# An antibody Fv against a LysR-family protein from Sporolactobacillus

The starting design was an antibody Fv lying across the helices of a LysR-family regulatory helix-turn-helix protein from Sporolactobacillus, possibly just one domain of it. Every structure and effect on binding described here came from computation rather than experiment.

Target: MTIDQLETFLAVVNNKGFRHASRKLFLTQPTVTTRIQMLERELNATLFIRSRRHFSLSNQGAVLLPYAQTILLLYHQAKEELRNA

Starting design: VH: EVQLQESGPSLVKPSQTLSLTCSVTGDLIANYVWSWIRKFPGNKLEYMGYIGEDWFIDYHPSLKSRISITRDTSKNQYYLQLNSVTTEDTATYYCARSSLKYWGQGTSVTVSS VL: DIVLTQSPATLSVTPGDSVSLSCRASQSIGDFLHWYQQKSHESPRLLIKYASRLLSGIPSRFSGSGSGTDFTLSINSVETEDFGMYFCQQGYLMPATFGGGTKLEIK

Co-folded model of the target and the binder:
């Protein structure tokens, strides 16, 4: 599990789709899809529900979301503390 | 040393939009994650949300339908927009860096007719 | 949301007394508990991070302890500048939340 994968997960959630997330991250859509697939494989989870008419966060995605946010905030706080050491 | 300063109206009418600016000096906003916090009458503190990149953003669940936090790295500023305010939004509003070590002075906002 | 319950709500003491302020979390938060002081007309001041790590520039009479759900801020020999509000804050899980505060006032 990498910081890039968690950032990509949050970008997909916050932009409500893989396509919009790829634009915000300046990445290709295949790269975004691959990062999410790798994260799902490591966690043995399905994080999004995709159908022909709907895109949404799965129940497992909803469980991960607050932890992903906290991990990334701690990552940024750690970098901030190192700059001020 | 990083310094933060809130600015905006001190009085807003119910149903209007509250807009606040945090001006940052001493550091680049692009390098950090930035927060808005408010303190209600009666000394209750609420963490309203944060912004890093445009995609690295989150809001308190109770505010999610009417809050927006944005930034302008060229001006070294970030912003709070709170739509459809009521008298219950009367508070002192603070900007702070995400570690909550560095705070602005706070700005008092009253929502009343 | 993780609820932080601070007690007592008000603590009246004489300068020179030693005091303890309590913060209890509704679930385990490890040591991800931070303490702030806020005096009248000032912004909050971070005193202690991660339950027990005193920030540089904060007097050594301040200390913190605890982990999991029960946390304590201690002030050994209260000084007149210590009167004010004290808040705990958890950084374990979003949304970040604050306790209701303890007012430390002169007896």
């Amino acid at each position: 599990m990498t910081i890039d994968q968690l950032e990509t997960f949050l970008a997909v959630v916050n932009n409500k789709g893989f396509r919009h997330a790829s634009r915000k991250l300046f990445l290709t859509q295949p790269t975004v899809t691959t990062r999410i697939q790798m994260l799902e494989r490591e966690l043995n989870a399905t994080l999004f529900i995709r159908s022909r008419r709907h895109f949404s966060l799965s129940n497992q995605g909803a469980v991960l979301l607050p932890y992903a946010q906290t991990i990334l905030l701690l990552y940024h706080q750690a970098k901030e503390e190192l700059r001020n050491a | 040393e990083v310094q933060l300063q809130e600015s905006g109206p001190s009085l807003v009418k119910p149903s209007q939009t509250l807009s606040l600016t945090c001006s940052v000096t001493g550091d680049l906003i692009a390098n950090y994650v930035w927060s808005w916090i408010r303190k209600f009458p009666g000394n209750k503190l609420e963490y309203m949300g944060y912004i890093g990149e445009d995609w690295f953003i989150d809001y308190h669940p109770s505010l999610k339908s009417r809050i927006s936090i944005t930034r302008d790295t060229s001006k070294n500023q970030y912003y709070l927009q709170l739509n459809s305010v009521t008298t219950e939004d009367t508070a002192t509003y603070y900007c702070a860096r995400s570690s909550l070590k560095y705070w602005g002075q706070g700005t008092s906002v009253t929502v009343s007719s | 949301d993780i609820v932080l319950t601070q007690s007592p709500a008000t603590l009246s003491v004489t300068p020179g007394d030693s005091v303890s302020l309590s913060c209890r979390a509704s679930q385990s938060i490890g040591d991800f508990l931070h303490w702030y002081q806020q005096k009248s007309h000032e912004s909050p001041r971070l005193l202690i991070k991660y339950a027990s790590r005193l920030l540089s520039g904060i007097p050594s009479r301040f200390s913190g302890s605890g982990s999991g759900t029960d946390f304590t801020l201690s002030i050994n020999s209260v000084e007149t500048e210590d009167f004010g509000m004290y808040f705990c804050q958890q950084g374990y899980l979003m949304p970040a939340t604050f306790g209701g505060g303890t007012k430390l006032e002169i007896k």

Numbering is sequential along each chain. Binder residues are marked HC (heavy chain) or LC (light chain), and unmarked residues are the target's.

In CDR-H2, HC W55 lay against E7, A11, K24 and L25, while HC F56 covered L10, L72, L73 and H76. CDR-H3 met the polar patch around Q77 and E80. The light chain rested on P66, Y67, L73 and L74, and LC K49 formed a salt bridge with E81.

## HC R97N

Judged against the starting design, HC R97N had a firmer predicted hold on the target. This CDR-H3 arginine had formed a salt bridge with E80, whereas asparagine offered a hydrogen bond. Nearby, HC Y32 gained a hydrogen bond to N84 and the HC V33 backbone one to E80, while HC N31 lost its backbone bond to R83. The site may suit a shorter, neutral side chain. The substitution was kept.

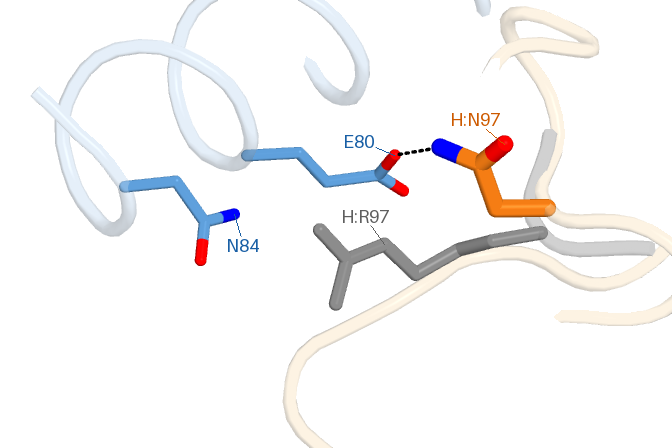
HC R97N beside E80 and N84, with the old side chain gray, the new one orange and target residues blue. Throughout, dashed lines are the polar contacts of just the one model drawn; the text counts only contacts that most of the models share.

## HC S99G

The computed binding outcome for HC S99G, compared with the best design so far, was a loss. Serine in CDR-H3 had rested on Q77, but glycine only grazed Q77 and E80, and the new bonds from HC Y32 and HC V33 disappeared. Removing the side chain may have loosened the loop.

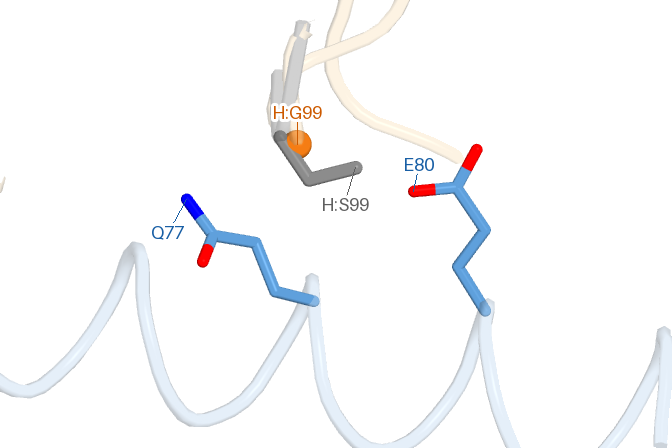
HC S99G with Q77 and E80.

## LC F32L

Relative to the best design so far, LC F32L was predicted to bind about the same. The CDR-L1 ring had leaned on L74, which leucine scarcely reached, suggesting that this contact mattered little. Phenylalanine stayed.

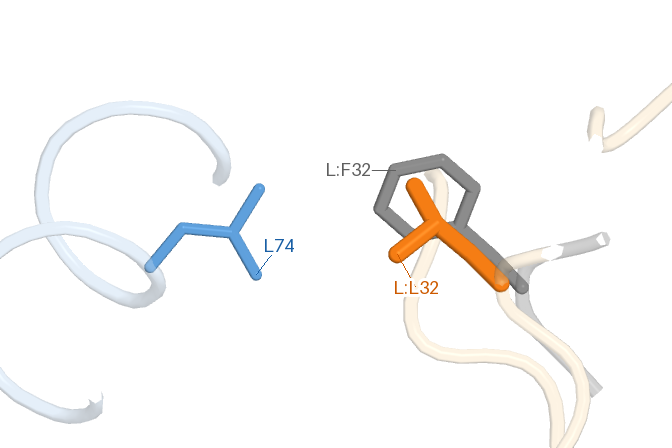
LC F32L beside L74.

## HC D58A

With HC D58A, the Fv ranked above the best design so far in predicted binding. Alanine in CDR-H2 still touched Q69 but gave up aspartate's hydrogen bond to it. HC Y50 now bonded to the Q69 backbone and LC M94 settled against T70, although other contacts lapsed, including the bond from HC N97 to E80. Burying a carboxylate may have cost more than its hydrogen bond repaid. Alanine was carried forward.

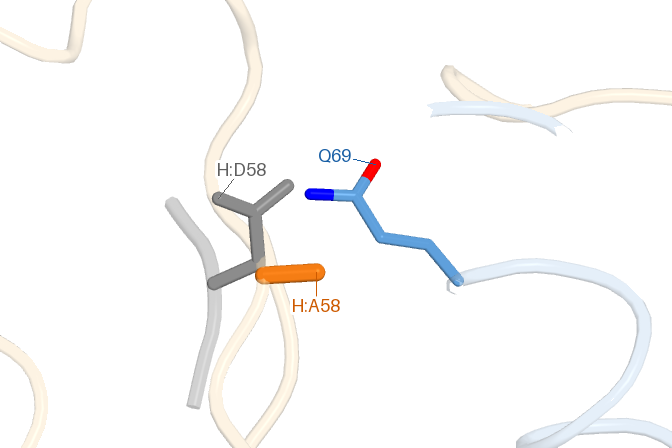
HC D58A beside Q69.

## HC S99Q + LC M94H

HC S99Q + LC M94H had a looser modelled hold than the best design so far. Glutamine kept the Q77 contact, bonded to its backbone and reached E81. In CDR-L3, histidine retained the Q69 contact and backbone bond to T70, but lost methionine's packing against T70. That loss may have outweighed the gains, though neither substitution was tested alone.

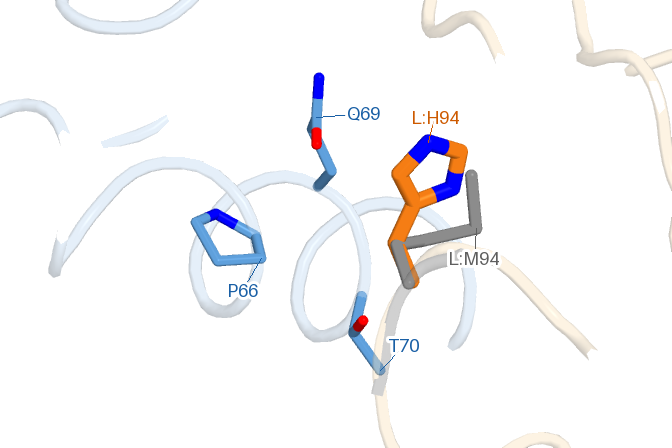
LC M94H with P66, Q69 and T70.

## HC Y32N + HC S99T

For HC Y32N + HC S99T, predicted binding was a wash against the best design so far. Asparagine in CDR-H1 stayed against E80 and hydrogen-bonded to R83, while threonine touched E81 as well as Q77. E80 traded its bond with the HC V33 backbone for one with HC N97. Neither substitution was kept.

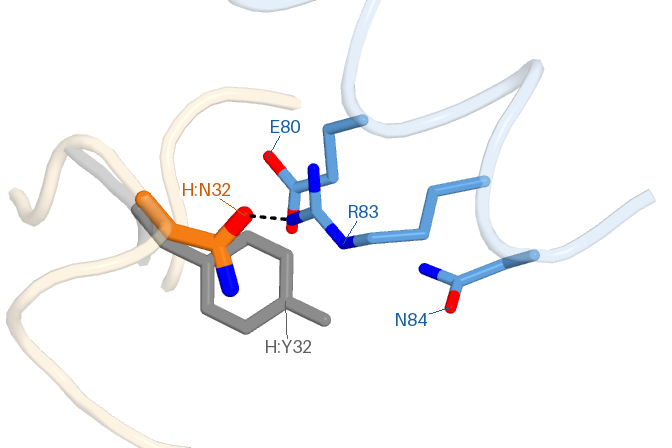
HC Y32N with E80, R83 and N84.

## LC F32L with HC A58 in place

Tried on the newer background, LC F32L was expected to bind much like the best design so far. This time leucine sat against L74 as phenylalanine did, so either hydrophobic side chain seemed adequate. Phenylalanine again stayed.

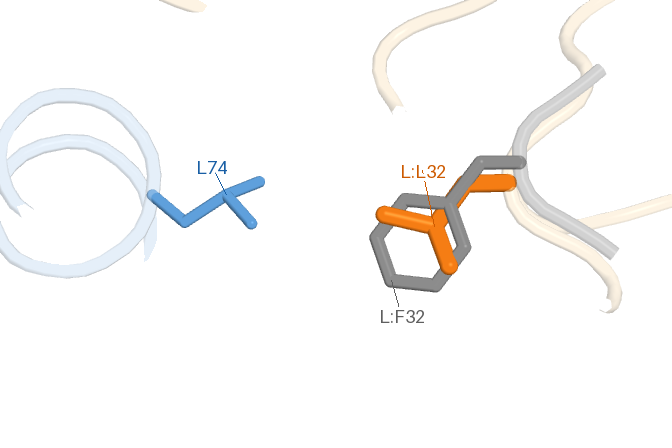
LC F32L next to L74.

## HC F56P + HC A58I

With HC F56P + HC A58I, predicted binding fell far below that of the best design so far. Proline kept L10 but lost L72 and H76, while isoleucine touched Q69 as alanine had. HC W55 lost its A11 contact and backbone bond to N14, and HC Y50 its bond to Q69. Proline plausibly distorted CDR-H2, though the bulkier isoleucine may have contributed.

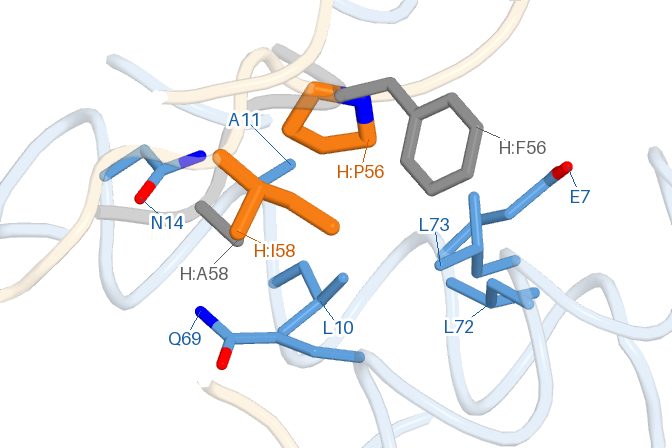
HC F56P + HC A58I with target residues including L10, N14, Q69 and L72.

## LC Y50L + LC L93F

Against the best design so far, LC Y50L + LC L93F had a looser computed hold. The CDR-L2 tyrosine had brushed L74 and Q77, whereas leucine made no lasting contact. Phenylalanine in CDR-L3 covered P66 and Y67 just as leucine had, but neighbouring LC M94 lost its packing against T70. Either substitution could have been responsible.

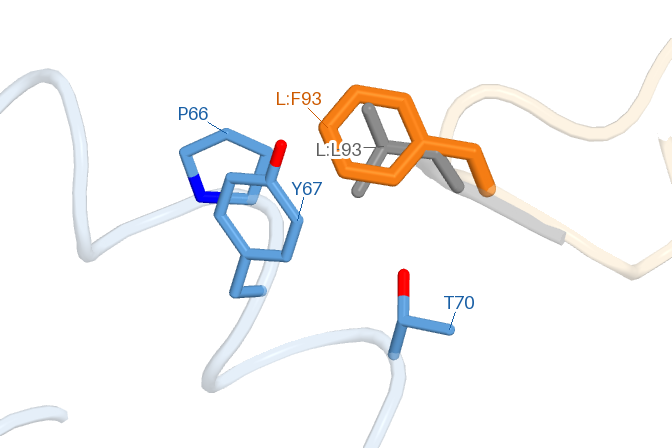
LC L93F with P66, Y67 and T70.

## HC Y50M

The predicted result of HC Y50M was a loss in binding relative to the best design so far. Methionine preserved this CDR-H2 position's contact with L73 but lost the hydrogen bond to the Q69 backbone. Hydrophobic contact alone apparently could not replace tyrosine's ring and hydroxyl.

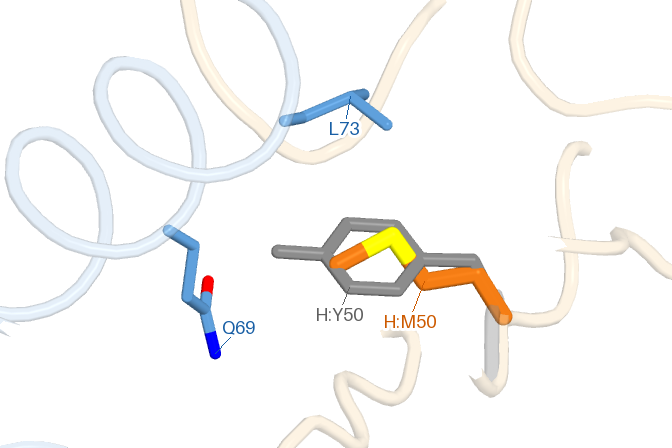
HC Y50M with Q69 and L73.

## LC M94D

LC M94D was predicted to bind worse than the best design so far. Aspartate kept the Q69 contact and backbone bond to T70, but leaned on P66 instead of T70. HC Y50 lost its bond to Q69, HC A58 its Q69 contact and HC S98 its bond to E80, despite some gains elsewhere. As with histidine, a polar replacement seemed a poor match for this surface.

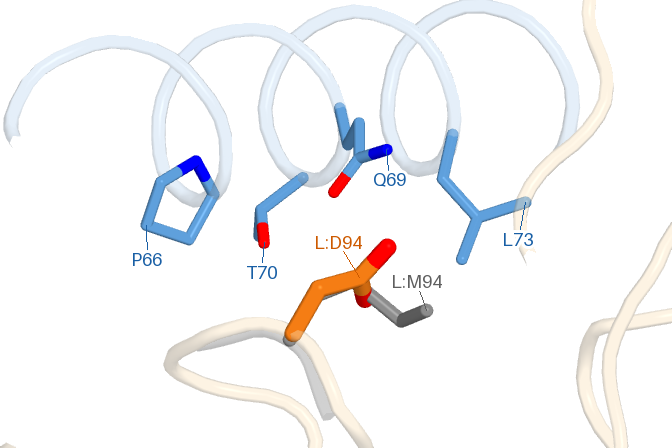
LC M94D with P66, Q69, T70 and L73.

## HC N31D + LC Y92F

With HC N31D + LC Y92F, the Fv ranked alongside the best design so far in computed binding. The CDR-H1 position lost its backbone bond to R83, which had re-formed by this stage. In CDR-L3, either ring only skimmed T70. Both positions appeared peripheral, and neither substitution was kept.

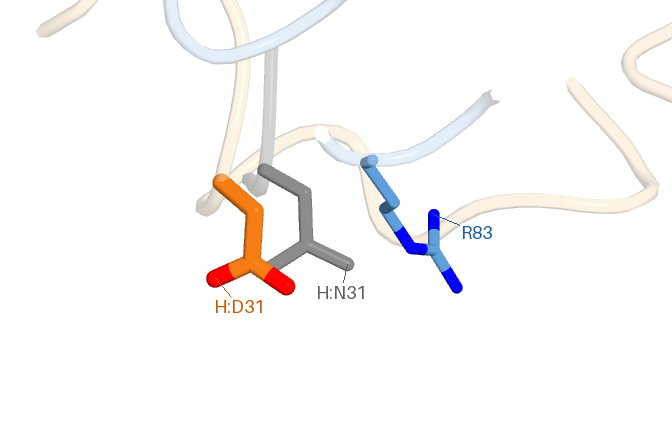
HC N31D beside R83.

## HC N31D

Alone, HC N31D gave a predicted hold neither firmer nor looser than that of the best design so far. The backbone bond to R83 survived, but the new carboxylate formed no salt bridge. HC Y32 gained contact with R83, while HC V33 lost its bond to E80. Asparagine stayed.

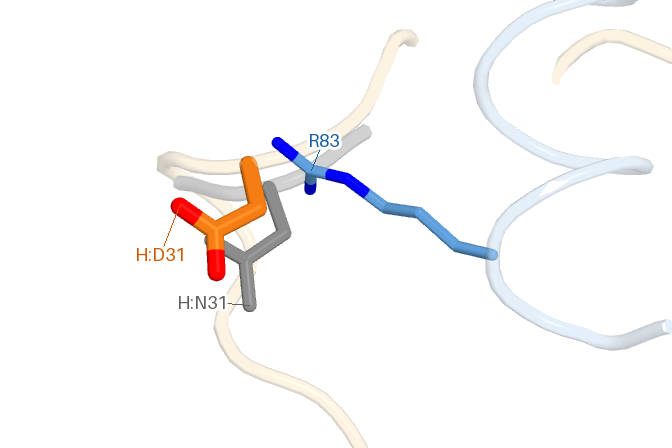
HC N31D with R83.

## HC F56M + LC A96L

The computed outcome for HC F56M + LC A96L was a large gain in binding over the best design so far. Methionine kept L72 and H76 but released L10. Leucine in CDR-L3 just reached L73, where alanine had made no stable target contact, and HC Y32 came against R83. A flexible methionine and a larger leucine may have fitted the hydrophobic surface better, but these modest changes did not explain the size of the gain. Both were carried forward, their separate contributions unknown.

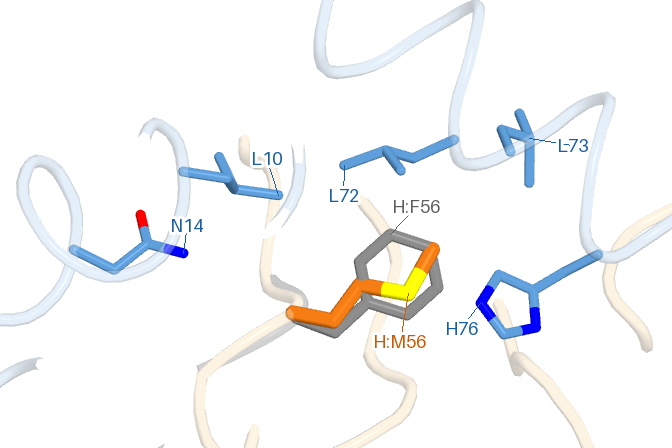
HC F56M with L10, N14, L72, L73 and H76.

## HC Y50H

Relative to the best design so far, HC Y50H was expected to bind worse. Like methionine at this position, histidine kept L73 and lost the bond to the Q69 backbone. Together they suggested that the reach of tyrosine's hydroxyl mattered.

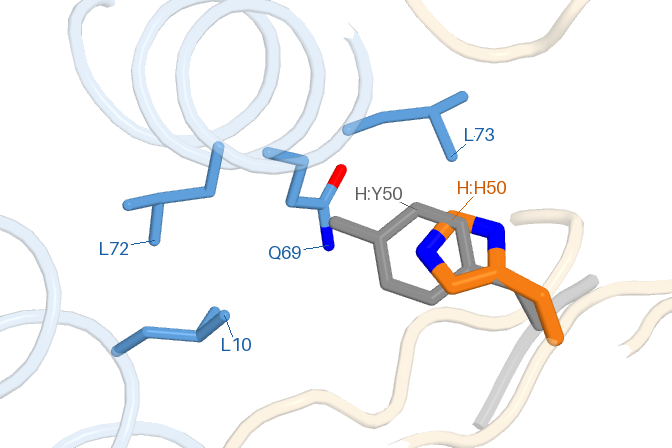
HC Y50H with L10, Q69, L72 and L73.

## HC A58G + HC N97R

With HC A58G + HC N97R, the Fv ranked below the best design so far in predicted binding. Glycine gave up most of alanine's contact with Q69. Arginine restored the salt bridge to E80, which asparagine by then only grazed. E80 swapped its hydrogen bond from HC S98 to HC S99, which lost its Q77 contact. The effects could not be separated, but again the design with this salt bridge fared worse.

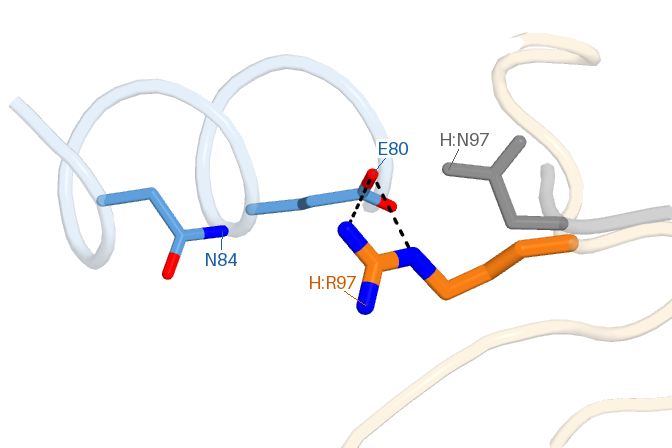
HC N97R with E80 and N84.

## HC F56M + HC D58A + HC R97N + LC A96L

The best design overall carried these four substitutions. It was predicted to bind far better than the start, with a confidently modelled interface.

Final design: VH: EVQLQESGPSLVKPSQTLSLTCSVTGDLIANYVWSWIRKFPGNKLEYMGYIGEDWMIAYHPSLKSRISITRDTSKNQYYLQLNSVTTEDTATYYCANSSLKYWGQGTSVTVSS VL: DIVLTQSPATLSVTPGDSVSLSCRASQSIGDFLHWYQQKSHESPRLLIKYASRLLSGIPSRFSGSGSGTDFTLSINSVETEDFGMYFCQQGYLMPLTFGGGTKLEIK

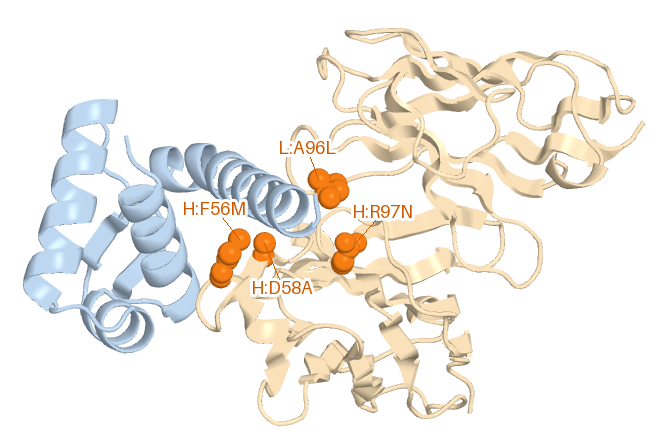
The final complex, with the target pale blue, the binder pale orange and side chains that differ from the start as orange spheres.

## What the predictions favored

The modelled interface rested on hydrophobic contacts bordered by hydrogen bonds. Around Q69, T70, L72, L73 and H76, the predictions favored tyrosine at HC 50, a small neutral alanine at HC 58, methionine at LC 94, and HC M56 together with LC L96. Near Q77 and E80, they favored short polar residues, HC N97 and HC S99. HC W55, HC S98 and LC K49 supplied aromatic packing, hydrogen bonds and a salt bridge respectively, but were never varied. HC 31 and LC 32 tolerated conservative substitutions.

The predictions argued against arginine at HC 97, glycine at HC 99, aspartate at HC 58 or LC 94, and losing the HC Y50 hydroxyl. Proline at HC 56 was also suspect, though tested only in a pair. On this surface, side-chain fit appeared to count for more than an extra charged contact.